Side-chain changes in a minibinder against a Geodermatophilaceae protein

Target, a polyketide cyclase / dehydrase and lipid transport protein: MSSVTGTRELPERRDDVWRALAVLAPYCPVCDVSYVVTGSGRRTTFVAVPGRPEGEPPEGAPRGRIVEWVPGRVVVTSLELTPETWTTRIELADTPAGGTQVTLTITHETRAKGRLARLVHGRAARPMVAQTVESELDKVPAHVALVRGG

Starting binder, 72 residues: KITEEEFKKLKREVLRFFREGRREALEIIKDKSPEEQEKTIKNLNESLKSLKRLLRFAFAFSFGIDSDSAFN

Here is the predicted structure of the unmutated complex.
Amino acid sequence: MSSVTGTRELPERRDDVWRALAVLAPYCPVCDVSYVVTGSGRRTTFVAVPGRPEGEPPEGAPRGRIVEWVPGRVVVTSLELTPETWTTRIELADTPAGGTQVTLTITHETRAKGRLARLVHGRAARPMVAQTVESELDKVPAHVALVRGG
Amino acid sequence: KITEEEFKKLKREVLRFFREGRREALEIIKDKSPEEQEKTIKNLNESLKSLKRLLRFAFAFSFGIDSDSAFN
Repeated sequence: MSSVTGTRELPERRDDVWRALAVLAPYCPVCDVSYVVTGSGRRTTFVAVPGRPEGEPPEGAPRGRIVEWVPGRVVVTSLELTPETWTTRIELADTPAGGTQVTLTITHETRAKGRLARLVHGRAARPMVAQTVESELDKVPAHVALVRGG
Repeated sequence: KITEEEFKKLKREVLRFFREGRREALEIIKDKSPEEQEKTIKNLNESLKSLKRLLRFAFAFSFGIDSDSAFN
């Protein structure tokens, strides 16, 4: 199990940032990802499909679920990327200037067969997890802009 | 948001860490039974396939590459 954390500060108020990030729309143009959502709240599960495909989600598409939901403050999702499970925690805090600090943590576990193979796989995957943290944080302003423009 | 060159760099780094880790793993098991050695190598080969699949997934989200073949 390994974790990567990143943070950004935005000028927008925490509730505005929350509204932008705590949504699983059928299609997100910021990420270019479609979500097929089942359930609600803490019982939410979803399938994430890159792009805007027609028809059923492809076999093997990443499946996720909401693990923790604290309105305005924290959302945690678990995403299955066999043989890895990525647990993403987004936490929002107020800044002194009236903006928002966004903290994103991805914790990844590797379930490959064999202890040595798991260690090798997990260590090799870490740069990819780190890049994902930075990329997702870089998208936050676009998420906020989308909600405000809509 | 990742450029093609940034992804190529990421892929090289991920594969380099895997190769280094594999070399270290093989050294650890060099005095183990042939059966244990064979099992470890098989597991490492399966992990490499899975890692390449994971790379294709990450790239699809960054560059919009079709992810169907990555998951099939």

The site centered on a target helix presenting Leu116, Val120, His121, Ala124, Pro127 and Met128. The binder's first two helices lay against it, while its C-terminal portion reached neighboring strands and loops around target Pro50, Pro62 and Leu81. All structures and binding effects came from evaluating computer models, not from measurement. Mutations refer to the binder, and each step was compared with the parent sequence, the best design up to then.

1. p.Gly21Asn was predicted to be severely damaging. Gly21, in helix 1, had grazed target Val120, and the variant could not be placed reliably on the target. There may have been too little room for a polar side chain.

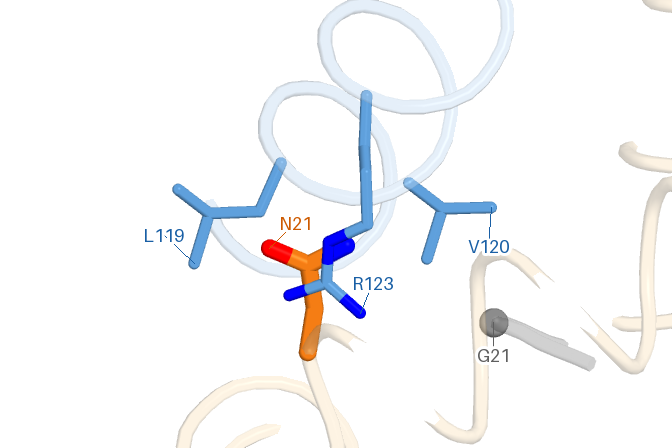
p.Gly21Asn overlaid on the earlier pose near target Leu119, Val120 and Arg123, with the old residue gray, the new orange and the target blue. Dashes in these pictures mark polar contacts in a single prediction; a bond that most other predictions lack is treated as absent in the text.

2. p.Phe17Ile gave a predicted gain and entered the parent sequence. In helix 1, Ile17 kept the ring's contacts with target Ala124 and Pro127 and added Arg123 as the binder repositioned. A compact, branched hydrocarbon probably fitted this surface better.

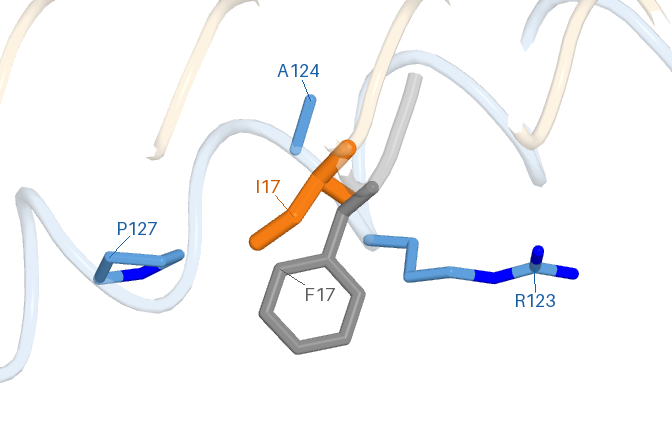
p.Phe17Ile with target Arg123, Ala124 and Pro127.

3. Together, p.Ser47Leu, p.Ser50Asp, p.Leu54Val and p.Phe71Leu made a poorer predicted binder. In helix 2, Leu47 touched more of the target but lacked serine's hydrogen bond to the His121 backbone, while Asp50 stayed against target Pro83. Val54 lost target Trp86, and Leu71, in helix 3, lost target Trp69. Reduced aromatic packing may have outweighed the added contacts.

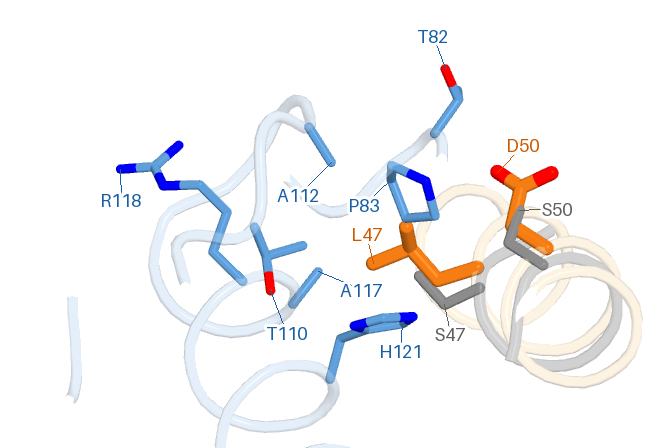
p.Ser47Leu and p.Ser50Asp near target Pro83, Ala112, Ala117 and His121.

4. The combination p.Leu54Val, p.Ala58Gly, p.Ser62Ala and p.Phe71Val was predicted to destabilize the complex. Val54 gave up target Leu81 and Trp86, keeping Met128 and adding Glu84. Ala62 lost serine's contact with target Cys31 and hydrogen bond to Lys139, and neither Gly58 nor Val71 engaged the target consistently. Every side chain shrank, plausibly leaving the interface underfilled.

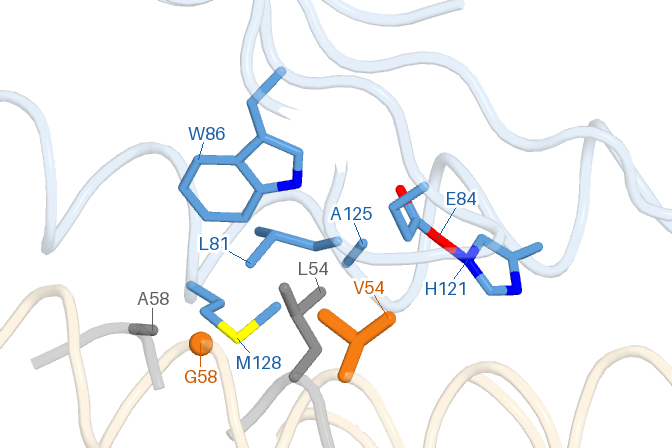
p.Leu54Val and p.Ala58Gly near target Leu81, Trp86 and Met128.

5. p.Phe18Ile produced a large predicted loss. The helix 1 ring had rested on target Val120 and Ala124, which isoleucine only brushed, and binder Val14 also lost Ala124. The substitution favored at position 17 thus failed next door, probably because this position needed the ring's reach.

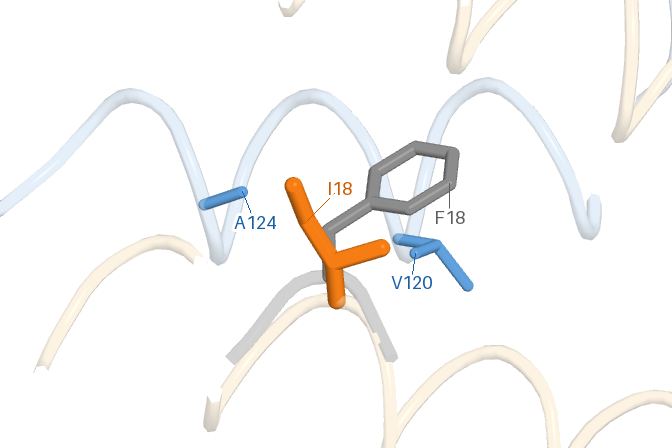
p.Phe18Ile with target Val120 and Ala124.

6. Pairing p.Val14Asn with p.Phe71His was predicted to be strongly deleterious. Val14, in helix 1, had nestled against target Ala124 and Met128, whereas asparagine hardly reached them. His71 lost target Trp69. An amide facing nonpolar groups has few hydrogen-bond partners, a likely cost, although the two effects were not separated.

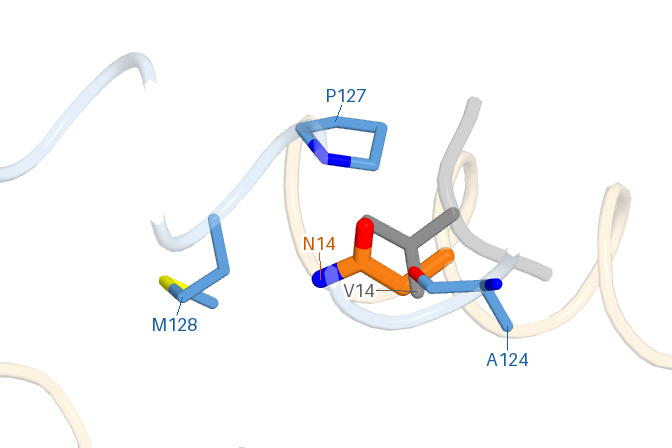
p.Val14Asn with target Ala124, Pro127 and Met128.

7. p.Val14Trp with p.Leu54Trp yielded a much poorer predicted binder. Trp54 retained target Leu81, Trp86 and Met128, but Trp14 traded Ala124 for Pro127 and Gln131. Binder Leu10 and Glu13 both lost target Pro127, suggesting that added bulk displaced neighbors.

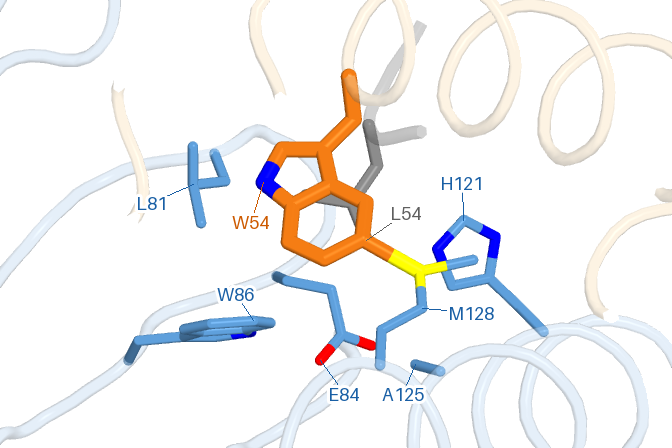
p.Leu54Trp near target Leu81, Trp86 and Met128.

8. p.Phe59Tyr and p.Ala60Tyr were jointly predicted to be neutral and were not kept. These helix 2 positions had met target Gln131 and, marginally, Val33, and neither tyrosine held a lasting contact. New packing by binder Ala58 and Phe61 in the shifted pose may have compensated.

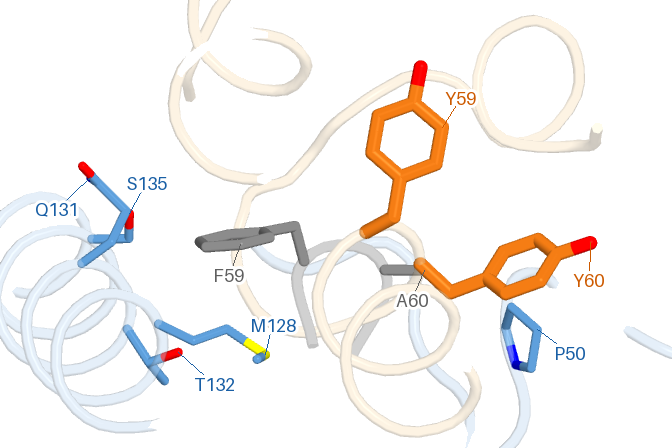
p.Phe59Tyr and p.Ala60Tyr near target Pro50, Met128 and Gln131.

9. A large predicted loss followed p.Leu10Phe, p.Leu51Gln, p.Arg53Tyr and p.Ile65Gln. Phe10 preserved leucine's contacts, and loop residue 65 had been peripheral. Gln51, in helix 2, hydrogen-bonded to target His121 but abandoned Ala124, Ala125 and Met128, while Tyr53 lost arginine's hydrogen bond to the target Thr82 backbone. The new polar bond probably could not repay these losses.

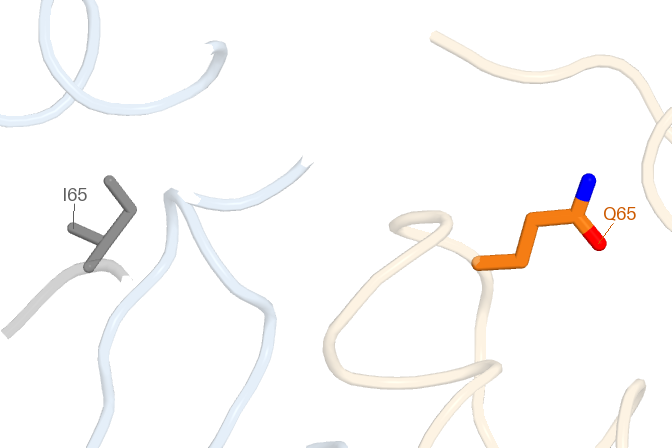
p.Ile65Gln, with the old binder overlaid on the new pose and no target residue close enough to draw.

10. p.Ser47Ala with p.Ala58Val was predicted to be advantageous, and both joined the parent sequence. Ala47 stayed against target His121 without serine's hydrogen bond, which was evidently dispensable here. Val58 settled onto target Met128, which alanine had only skimmed. The pose shifted, and binder Phe61 gained target Val49, Pro50 and Pro62. Fuller nonpolar packing was a plausible cause, though neither mutation was tried alone.

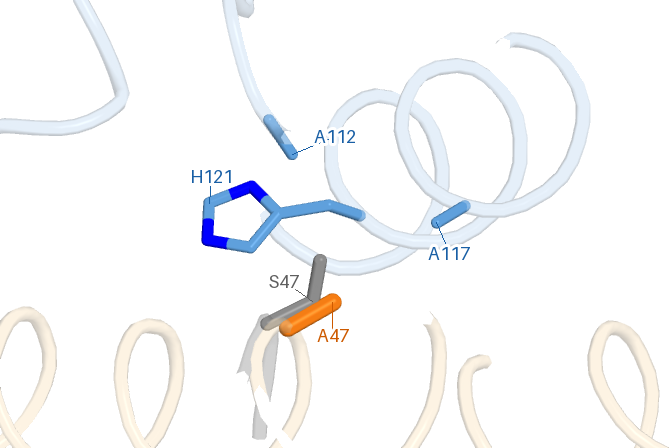
p.Ser47Ala with target Ala112, Ala117 and His121.

11. p.Leu10Val, p.Ala25Arg, p.Leu51Phe and p.Phe57Tyr were together predicted to be highly damaging. Leu10 had covered target Pro127, Met128 and Gln131, Ala25 had met Leu116, and Leu51 had spanned His121 to Met128. Phe57 had been marginal. No dependable pose emerged, so contacts could not identify the cause.

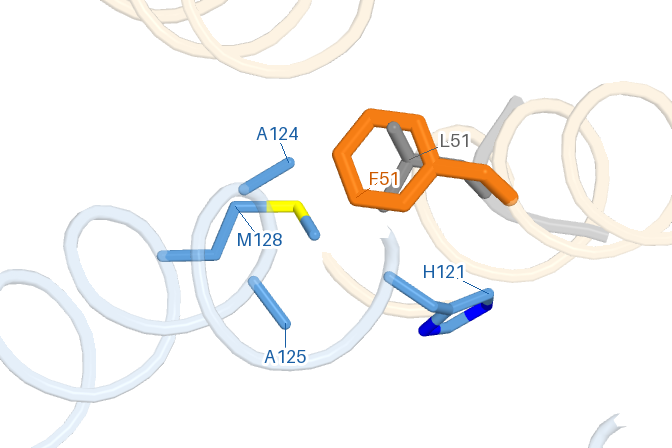
p.Leu51Phe with target His121, Ala124, Ala125 and Met128.

12. p.Arg23Ala was predicted to be neutral and was set aside. The pose moved, but neither side chain at this helix 1 position held onto the target, consistent with a residue outside the interface.

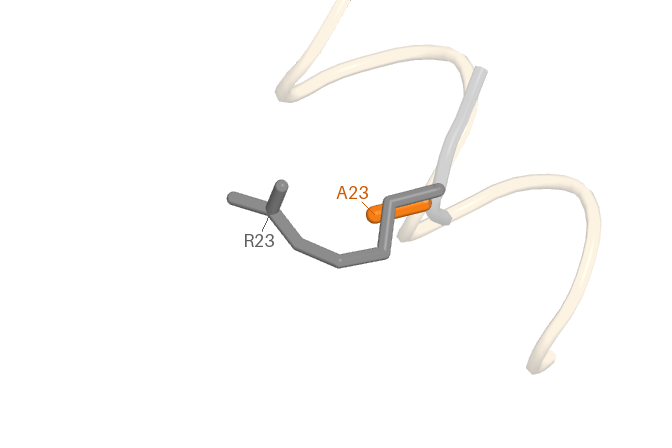
p.Arg23Ala, with no target residue near enough to draw.

13. p.Ile29Val and p.Ile65Leu were predicted to be tolerated, without displacing the parent sequence. Residue 29, in helix 1, still grazed target Leu116, and residue 65 lost a faint contact with target Pro50. Conservative changes at the rim apparently mattered little.

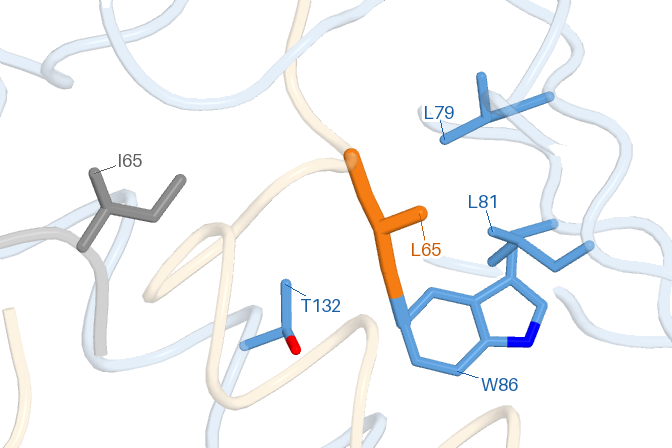
p.Ile65Leu near target Leu79, Leu81, Trp86 and Thr132, with the old binder overlaid on the new pose.

14. The set p.Ile2Arg, p.Ala25Tyr, p.Leu55Ile and p.Ser62Tyr left predicted binding about unchanged and was dropped. Arg2 added a hydrogen bond to target Gln131, Tyr25 added Val120, and Ile55 kept Met128. Tyr62 gained target Trp86, Thr132 and Glu136, plus a backbone hydrogen bond with Lys139. However, binder Val14, Ile28 and Ala47 lost target Met128, Leu116 and His121, respectively, perhaps cancelling the gains.

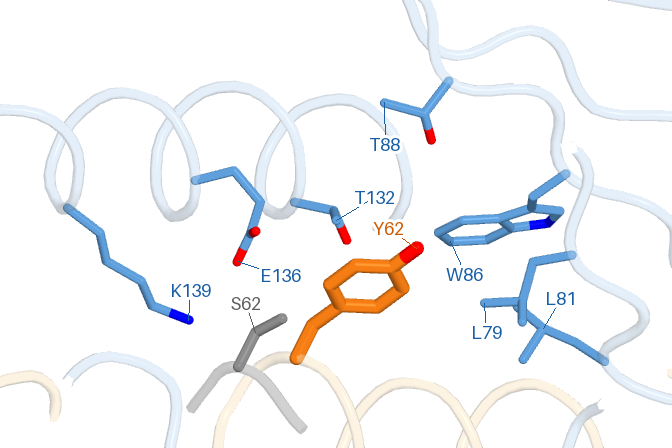
p.Ser62Tyr near target Trp86, Thr132, Glu136 and Lys139.

15. p.Arg23Ala, p.Ser50Gln, p.Phe57Thr and p.Phe59Gly made a better predicted binder, and all were carried forward. Gln50 still lay against target Pro83, Thr57 was marginal like the ring it replaced, and positions 23 and 59 remained disengaged. Binder Phe18 gained target His121 and Ser67 gained Pro50, while Leu54 lost Trp86. These modest changes did not clearly explain the result, though step 12 suggested that Ala23 contributed little.

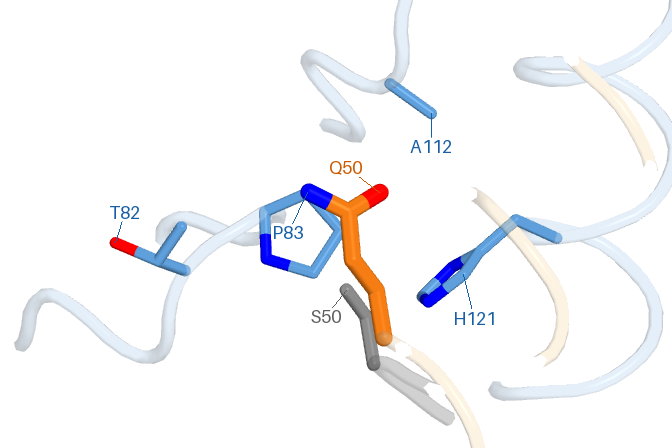
p.Ser50Gln with target Thr82, Pro83, Ala112 and His121.

16. p.Glu38Ala with p.Leu55Ile was predicted to be neutral and was not retained. Position 38, in helix 2, stayed clear of the target, and isoleucine met target Met128 as leucine had. As in step 14, this exchange of similar hydrocarbons appeared acceptable.

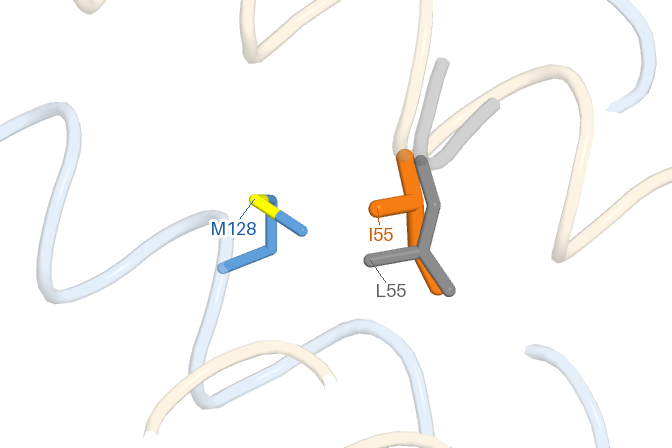
p.Leu55Ile with target Met128.

The best design came from step 15 and was a far better predicted binder than the start, with a confidently modelled interface. It combined p.Phe17Ile, p.Arg23Ala, p.Ser47Ala, p.Ser50Gln, p.Phe57Thr, p.Ala58Val and p.Phe59Gly.

Final binder: KITEEEFKKLKREVLRIFREGRAEALEIIKDKSPEEQEKTIKNLNEALKQLKRLLRTVGAFSFGIDSDSAFN

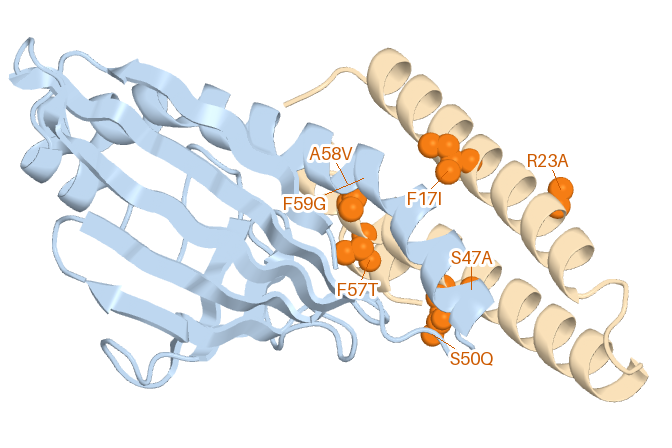
The final complex, with the target pale blue, the binder pale orange and side chains differing from the start as orange spheres.

Overall, the predictions favored closely fitted nonpolar side chains along the target helix. Binder helix 1 supplied Leu10, Val14, a branched Ile17 and an aromatic Phe18 against the stretch from target Val120 to Gln131. Helix 2 supplied a small Ala47 against target His121, Leu51 against Ala124 and Ala125, and Leu54, Leu55 and Val58 around Met128. Binder Phe61 and Phe71 covered target Pro50 and Pro62, and binder Glu24 formed a salt bridge with target Arg123, though neither Phe61 nor Glu24 was varied.

The clearest changes to avoid were asparagine at binder position 21 and isoleucine at 18. Evidence from combined mutations also argued against polar residues at 14 and 51, tryptophan at 14 and 54, and smaller side chains at 54 and 71. Extra contacts alone did not ensure a predicted gain, and the predictions favored preserving the central packing.